Designing a minibinder for a DUF4430 domain

How can a small helical protein grip a surface that mixes oily and charged groups, many of them on loops? This site, on a DUF4430 domain-containing protein from a Deltaproteobacteria bacterium, offers aromatic rings, arginines and exposed backbone. A binder must cover the greasy parts without stripping water from polar groups it cannot pair.

Target sequence: MRPLSGVIVKTSTPGKFEKQMIEVTVTIDFGPTGRRPFEALVTVPDKSTVLDVLWNRLPVTTSPRYGMEHFVEEIDGVKNDFASDRGWRFEVNGRSSNVPAERYLVRNGDWIKWLYLVGSCS

Starting binder, 66 residues: NDEEQILKMKEFVWVLRNNYAPELFPKIAKEAKKKLSEKELKKIYEKLSKFSPELAEKFKKEVGLN

Predicted structure:
């Protein structure tokens, strides 16, 4: 008997004109905080962004900074801490993005990974 | 305030090194130029140099150091 994936995801979006839904995987790697990674399968409308997927599933704080309207400041209680070289970034399918999370249109089967990096030093 | 400048410098170093999207790098560099003294811009250059000389030279060109 196969186990189900770790989380059952609720329908995220109230009705618009678009009826197509896609499924994506989101992983949150909290890095050195000691928190266990979060992983979920998320159902969102076609043309949703990386940011929309994140907002659908976890509490997120954003602010307008760095040419982005919604620069991610905090995911699930874990804030950027630039004094300690820690902050949030994301990958899709194991690769860095050419566009910010607020503009990256996800496709069915994408794997989105948010990482809380201690990384500016290495 | 010097402490505020230093914190902003560290923030810009992190954001520039972790380059969310390459097209934002010039915009972030120019924002750093607007907000920071030449002293702190040179510190950004030095810190980027230890990570990636290529990235540091890109920053230097964007902000017009030297």
């Amino acid at each position: 008997m196969r186990p189900l994936s770790g989380v059952i995801v609720k329908t995220s979006t109230p009705g618009k004109f678009e009826k197509q839904m896609i499924e994506v995987t989101v992983t949150i790697d909290f890095g050195p905080t000691g928190r266990r990674p979060f992983e979920a399968l998320v159902t969102v409308p076609d043309k949703s962004t990386v940011l929309d997927v994140l907002w659908n599933r976890l509490p997120v704080t954003t602010s307008p900074r760095y040419g982005m309207e919604h620069f991610v400041e905090e995911i699930d209680g874990v804030k950027n801490d630039f004094a300690s070289d820690r902050g949030w970034r994301f990958e899709v399918n194991g690769r860095s993005s050419n566009v910010p999370a607020e503009r990256y249109l996800v496709r069915n089967g994408d794997w989105i990974k948010w990482l809380y990096l201690v990384g500016s030093c290495s | 305030n010097d402490e505020e400048q230093i914190l902003k410098m560290k923030e810009f170093v992190w954001v520039l090194r972790n380059n969310y999207a390459p097209e934002l790098f010039p915009k972030i560099a120019k924002e750093a130029k607007k907000k920071l003294s030449e002293k702190e811009l040179k510190k950004i250059y030095e810190k980027l140099s230890k990570f990636s000389p290529e990235l540091a030279e890109k920053f230097k060109k964007e902000v017009g150091l030297n």

Every structure and outcome here is computed, and none is measured.

At the start, the binder's first helix lies against target Y66 and F82, with binder E11 forming a salt bridge to target R65. The following loop reaches target M68, N98, P100 and R103. Each trial mutates the incumbent, the best design so far, and is compared with it. All residues named here with numbers from 65 up belong to the target, and the rest to the binder.

Trial 1. What is the verdict on W14->H in the first helix and N19->Y in the loop?

Result: Predicted to be beneficial, and this becomes the incumbent. W14 spreads across target F82, D85, R86, G87 and L117. The smaller histidine keeps F82 and G87 and hydrogen-bonds to the W88 backbone. N19 has no lasting contact, whereas tyrosine reaches M68, F71 and P100. Covering that hydrophobic patch plausibly helps, though the two mutations share the credit.

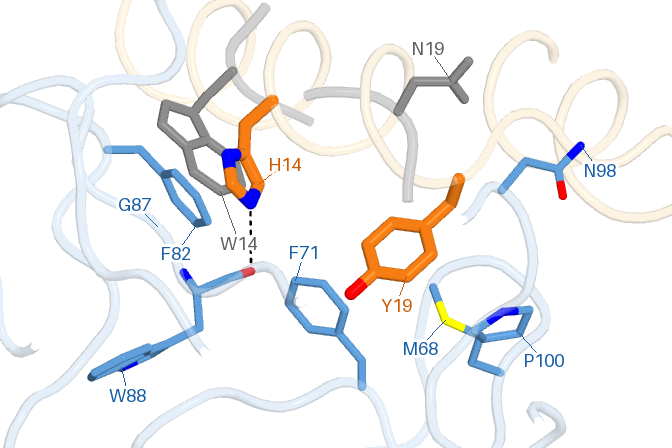
W14->H and N19->Y with target M68, F71, F82, W88 and P100, showing old side chains in gray, new ones in orange and target residues in blue. Dashes in these pictures mark polar contacts in a single prediction; only those that persist from model to model count as bonds in the text.

Trial 2. How would binding shift with L7->Q and R17->T, both in the first helix?

Result: It would probably not shift, and the incumbent stays. Glutamine keeps leucine's contact with target A83 but gives up F82. R17 only grazes G119 and C121, and threonine still grazes C121. Neither side chain seems to carry much load.

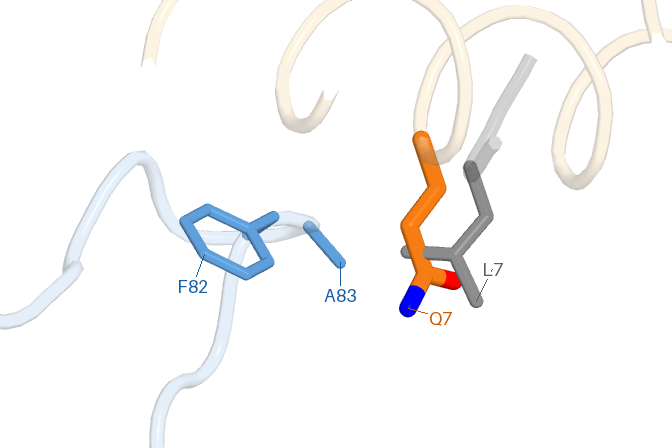
L7->Q with target F82 and A83.

Trial 3. Suppose A21->D enters the loop and I44->V the third helix. What happens to binding?

Result: Predicted binding increases, and both are carried forward. Position 21 exchanges a backbone hydrogen bond and packing with target N98 for a salt bridge to R103, which binder E23 relinquishes. The first helix also gains contacts with S120 and C121. Position 44 stays off the target, so aspartate is the likelier contributor, although it is not tested alone.

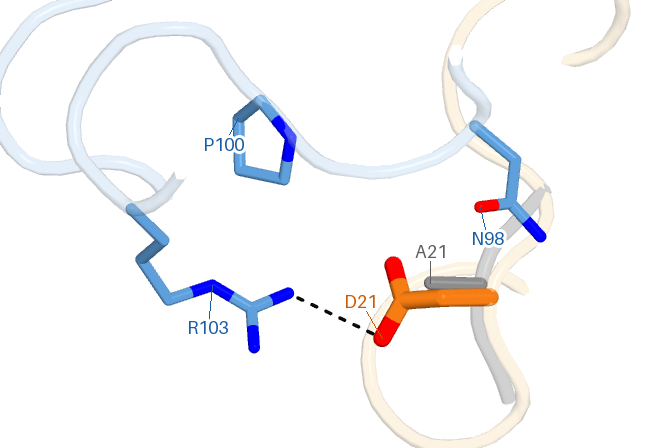
A21->D with target N98, P100 and R103.

Trial 4. Assume L16->I in the first helix and Y20->H in the loop. Is binding predicted to drop?

Result: No, it is predicted to stay level, so neither is kept. Position 16 makes no lasting contact either way. Histidine rests against target N98 as tyrosine does and adds hydrogen bonds to it. These bring no clear gain, perhaps because they merely replace bonds to water.

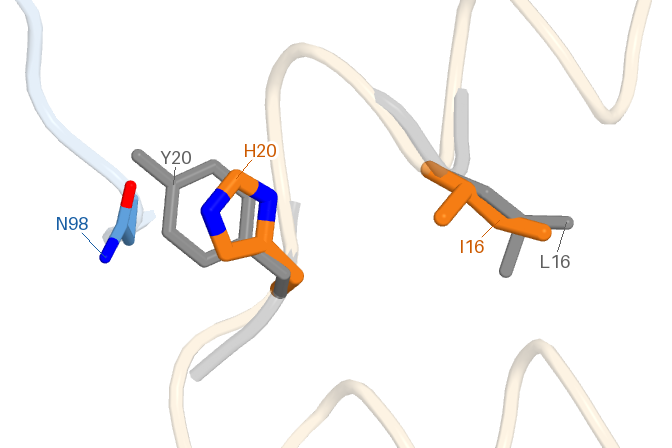
Y20->H and L16->I with target N98.

Trial 5. Do E11->L in the first helix and Y20->H in the loop leave affinity intact?

Result: No, predicted affinity drops sharply, and the incumbent holds. Leucine still meets target Y66 and F82 but cannot reproduce glutamate's salt bridge to R65 or hydrogen bond to Y66. H20 still touches N98. Since Y20->H is tolerated in trial 4, the lost polar pairing at position 11 is the probable cause.

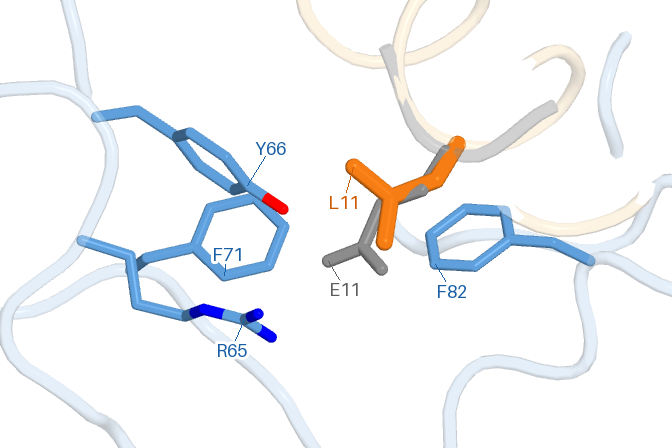
E11->L with target R65, Y66, F71 and F82.

Trial 6. Is the binder worse after F12->Y in the first helix plus L24->S and E31->S in the second?

Result: No, it is predicted to bind better and becomes the incumbent. Y12 keeps phenylalanine's contact with target Y66, while S31 brushes that ring more lightly than glutamate. S24 gives up leucine's contacts with G67 and M68, retains P100 and hydrogen-bonds to R103. Binder Y20 and D21 now both pair with N98, backbone to backbone. A smaller residue 24 may let the loop settle, but the three mutations cannot be separated.

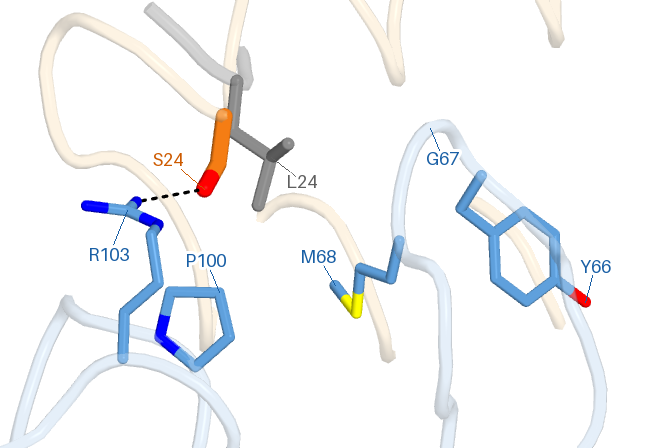
L24->S with target G67, M68, P100 and R103.

Trial 7. What is the verdict on Y12->F in the first helix with Y19->N and D21->P in the loop?

Result: Predicted to be strongly detrimental, so all are discarded. The variant cannot be placed reliably on the target, leaving its contacts unknown. Chemically, asparagine lacks the ring that covers target M68, V99 and P100, and proline has neither a backbone NH for N98 nor a charge for R103. Phenylalanine simply restores the original neighbor of Y66, making the loop mutations the stronger suspects.

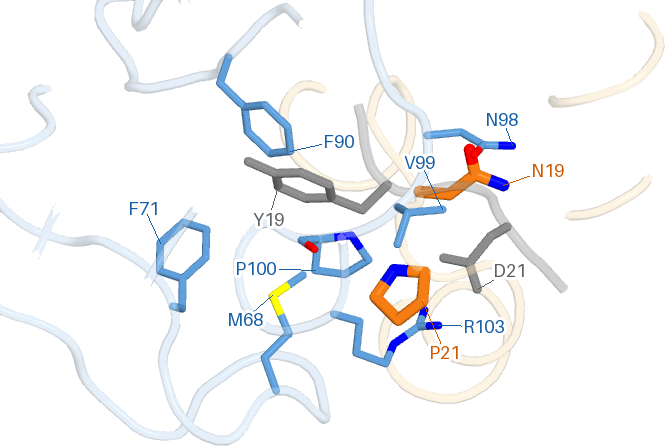
D21->P and Y19->N, laid onto the earlier design's pose, with target M68, N98, V99, P100 and R103.

Trial 8. How would binding shift with K10->L in the first helix and D21->Y in the loop?

Result: It would likely weaken greatly, and the incumbent stays. Leucine touches target F82 and A83 but loses lysine's salt bridge to D85 and hydrogen bond to A83. Tyrosine lies along N98, V99 and P100 and hydrogen-bonds to R103, without aspartate's salt bridge or backbone pairing. The binder shifts, and its Y19 leaves V99 and P100, suggesting that the new ring crowds the loop.

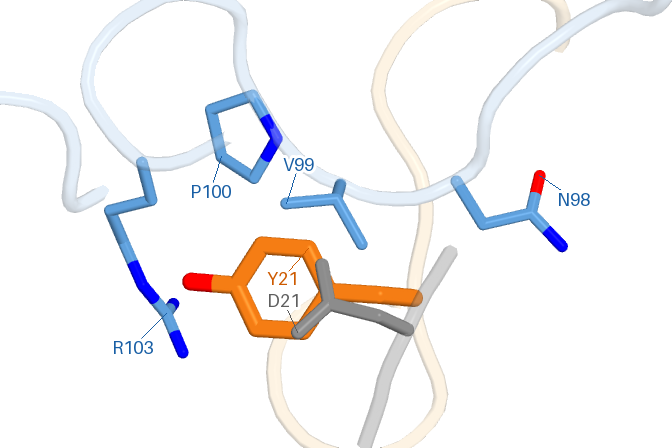
D21->Y with target N98, V99, P100 and R103.

Trial 9. Suppose L7->V and H14->S enter the first helix. What happens to binding?

Result: Predicted binding stays put, and neither is adopted. Valine touches target F82 and A83 just as leucine does. Serine keeps F82 but loses histidine's contact with G87 and its bond to the W88 backbone, so that bond appears dispensable.

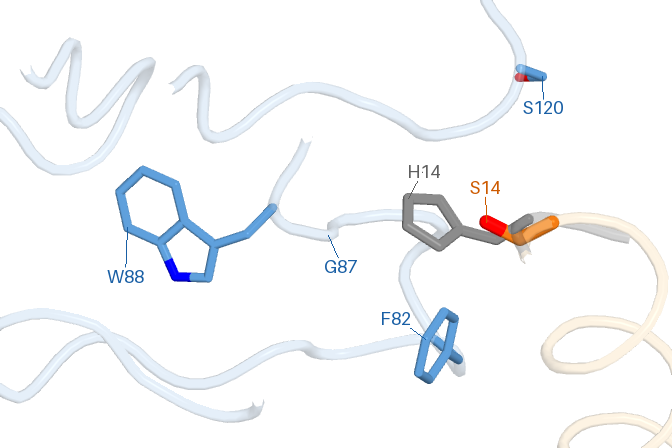
H14->S with target F82, G87, W88 and S120.

Trial 10. Assume H14->F in the first helix and D21->P in the loop. Is binding predicted to drop?

Result: Yes, it is predicted to drop steeply, leaving the incumbent in place. Phenylalanine covers target F82, R86 and G87 without bonding to W88. Proline touches only P100, abandoning N98, V99 and R103. Because trial 9 tolerates losing the W88 bond, proline is the more probable culprit.

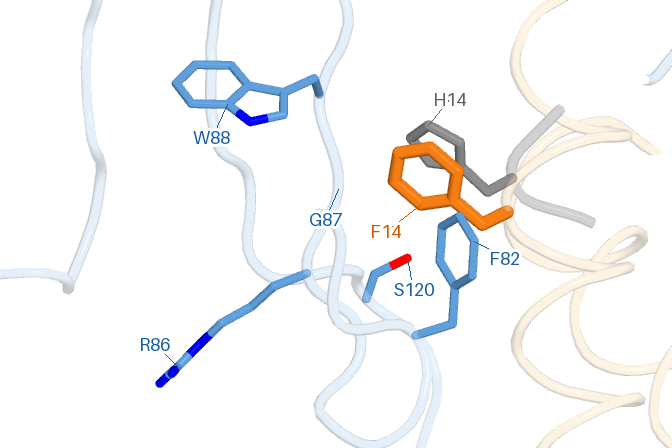
H14->F with target F82, R86, G87 and W88.

Trial 11. Do K10->Y in the first helix and E23->I in the loop leave affinity intact?

Result: No, predicted affinity drops, and both are dropped with it. Tyrosine lies against target F82 and A83 but forfeits the bonds to D85 and the A83 backbone. Isoleucine touches R103 without glutamate's salt bridge. Each replaces a charge pair with plain packing, and either could explain the decline.

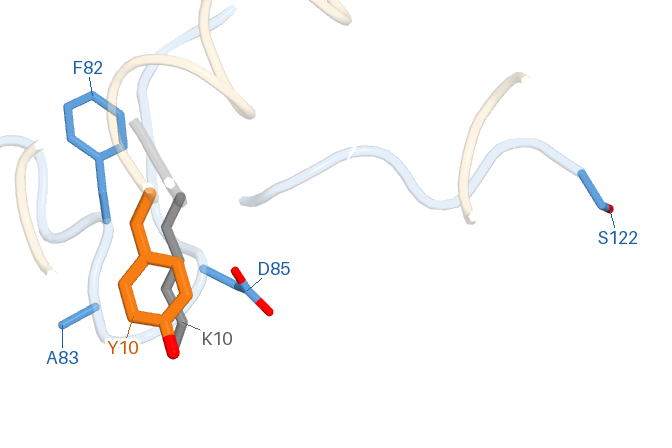
K10->Y with target F82, A83 and D85.

Trial 12. Is the binder worse after Y20->P and D21->Q in the loop?

Result: Yes, it is predicted to bind far worse, so the incumbent remains. Proline cannot donate a backbone hydrogen bond, and position 20 leaves target N98. Glutamine turns toward S97, bonding to its backbone and still touching N98, but loses the N98 backbone pairing and R103 salt bridge. Binder Y19, E23 and S24 also shed contacts, as though the whole loop has loosened.

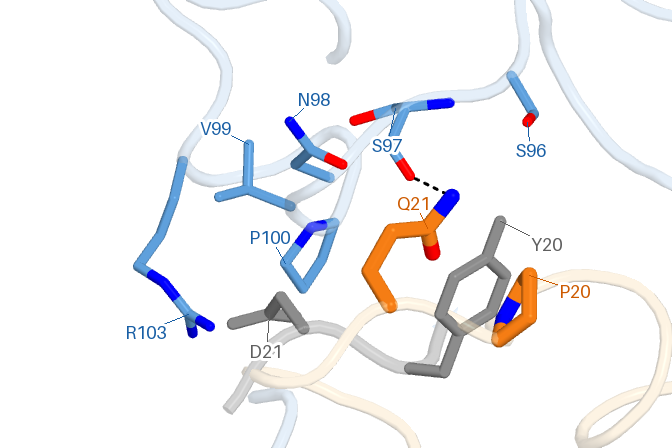
D21->Q and Y20->P with target S97, N98, V99 and R103.

Trial 13. What is the verdict on K8->L in the first helix and K35->E in the second?

Result: Predicted to be beneficial, giving a new incumbent. Neither lysine holds a contact with the target. L8 just brushes target R65 and Y66, and E35 stays clear. Binder Y19 gains F90, while K10 loses F82 and its bond to A83. These contacts explain little. Less positive charge may suit a site bearing arginines, but that is conjecture.

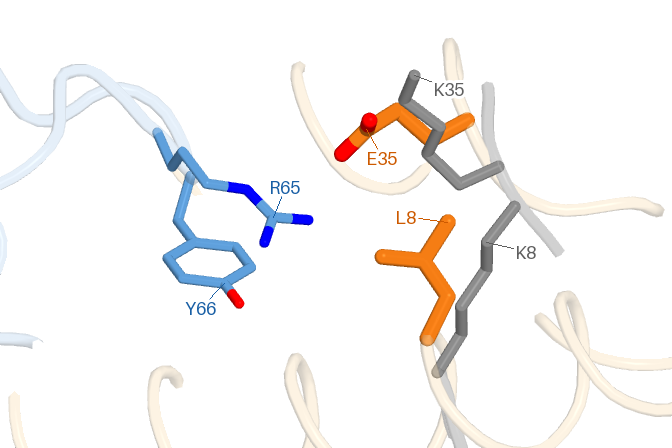
K8->L and K35->E with target R65 and Y66.

Trial 14. How would binding shift with D21->S in the loop and K27->R in the second helix?

Result: It would probably not shift, and the incumbent is retained. Serine loses the salt bridge to target R103 but preserves the N98 backbone pairing and contacts with N98 and V99. K27 skims Y66 and G67, whereas arginine sits near the like charge of R103. The level outcome suggests that loop geometry now matters more than charge at position 21.

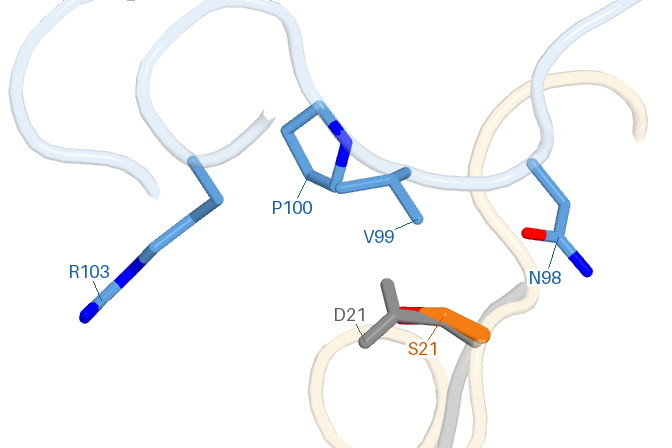
D21->S with target N98, V99, P100 and R103.

Trial 15. Suppose D21->N enters the loop and S31->E the second helix. What happens to binding?

Result: Predicted binding decreases sharply, and neither is kept. Glutamate touches target Y66, as serine does. Asparagine hydrogen-bonds to N98, but the backbone-to-backbone pairing disappears at both positions 20 and 21, along with the R103 salt bridge. As serine manages without that charge, the disturbed backbone is the better explanation, whichever mutation causes it.

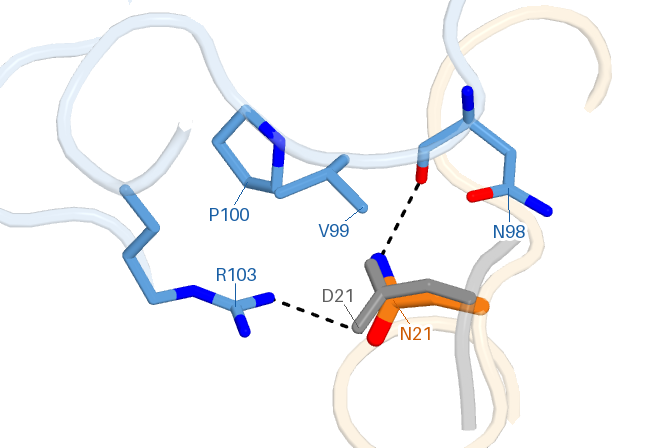
D21->N with target N98, V99, P100 and R103.

Trial 16. Assume H14->F in the first helix and D21->E in the loop. Is binding predicted to drop?

Result: No, it is predicted to stay level, and the incumbent stands. Phenylalanine keeps target F82 and G87 and adds C121, giving up hydrogen bonds to W88 and S120. Glutamate reproduces aspartate's contacts, including the backbone pairing and salt bridge. This strengthens the case against proline in trial 10.

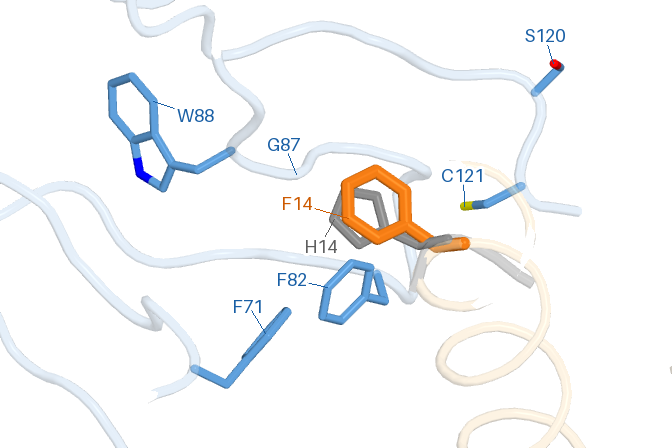
H14->F with target F82, G87, W88, S120 and C121.

Trial 17. Do D21->E in the loop and S24->D in the second helix leave affinity intact?

Result: No, predicted affinity falls a long way, so both are rejected. D24 keeps target P100 and turns serine's hydrogen bond with R103 into a salt bridge. E21, however, now only touches N98, losing its backbone pairing, V99 and R103. Since glutamate is tolerated in trial 16, the neighboring acids may be competing for one arginine and displacing the loop.

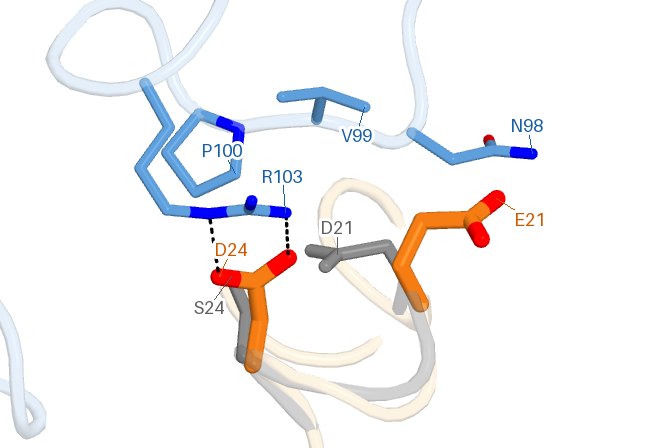
D21->E and S24->D with target N98, V99, P100 and R103.

Trial 18. Is the binder worse after Y19->F in the loop and K47->Y in the third helix?

Result: Yes, it is predicted to bind worse, and the incumbent stays. Phenylalanine keeps target M68, V99 and P100 but loses F90, and binder H14 loses its W88 bond. Y47 gives up lysine's faint contact with C121 and S122. The hydroxyl of Y19 may help seat its ring, though K47->Y could also contribute.

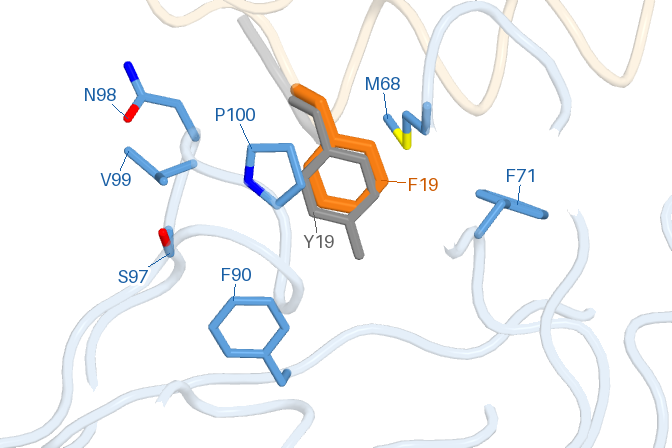
Y19->F with target M68, F90, V99 and P100.

Trial 19. What is the verdict on D21->T in the loop and K27->W in the second helix?

Result: Predicted to be strongly detrimental, and neither is carried forward. Threonine loses target N98, V99 and the salt bridge, merely grazing P100 and R103. Tryptophan loses lysine's light touch on Y66 and G67. Binder Y19 moves from V99 and P100 toward F71 and W88. Threonine's branching may distort a loop that accepts serine, but tryptophan's effect is not isolated.

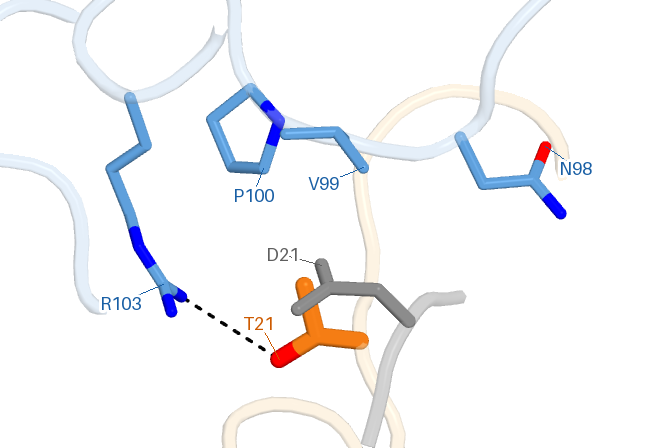
D21->T with target N98, V99, P100 and R103.

The best design overall comes from trial 13 and carries K8->L, F12->Y, W14->H, N19->Y, A21->D, L24->S, E31->S, K35->E and I44->V. It is predicted to bind far better than the start, with a confidently modelled interface.

Final sequence: NDEEQILLMKEYVHVLRNYYDPESFPKIAKSAKKELSEKELKKVYEKLSKFSPELAEKFKKEVGLN

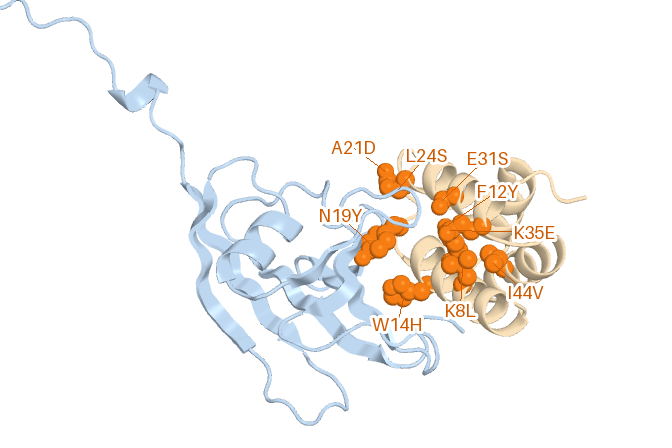
The final complex, with the target pale blue, the binder pale orange and side chains that differ from the start as orange spheres.

So what does this target want? On the first helix, the predictions favor glutamate at 11 to pair with target R65 and Y66, with binder Y12, V15 and I28 also gathered around Y66. Positions 7, 14 and 17 are more forgiving: histidine, serine and phenylalanine all serve at 14.

In the loop, they favor tyrosine at 19 to cover target M68, F90, V99 and P100, and a backbone at 20 and 21 that pairs with N98. Aspartate at 21 also reaches R103, supported by glutamate at 23 and a small, neutral serine at 24. Serine or glutamate can stand in at 21 when the backbone pairing survives.

The predictions disfavor leucine at 11, proline at 20 or 21, acids at both 21 and 24, and hydrophobic replacements at 10 and 23 together. Variants with tyrosine, glutamine, asparagine or threonine at 21 also fare badly. Every trial combines mutations, so these preferences are inferences, best supported where a position is tried repeatedly.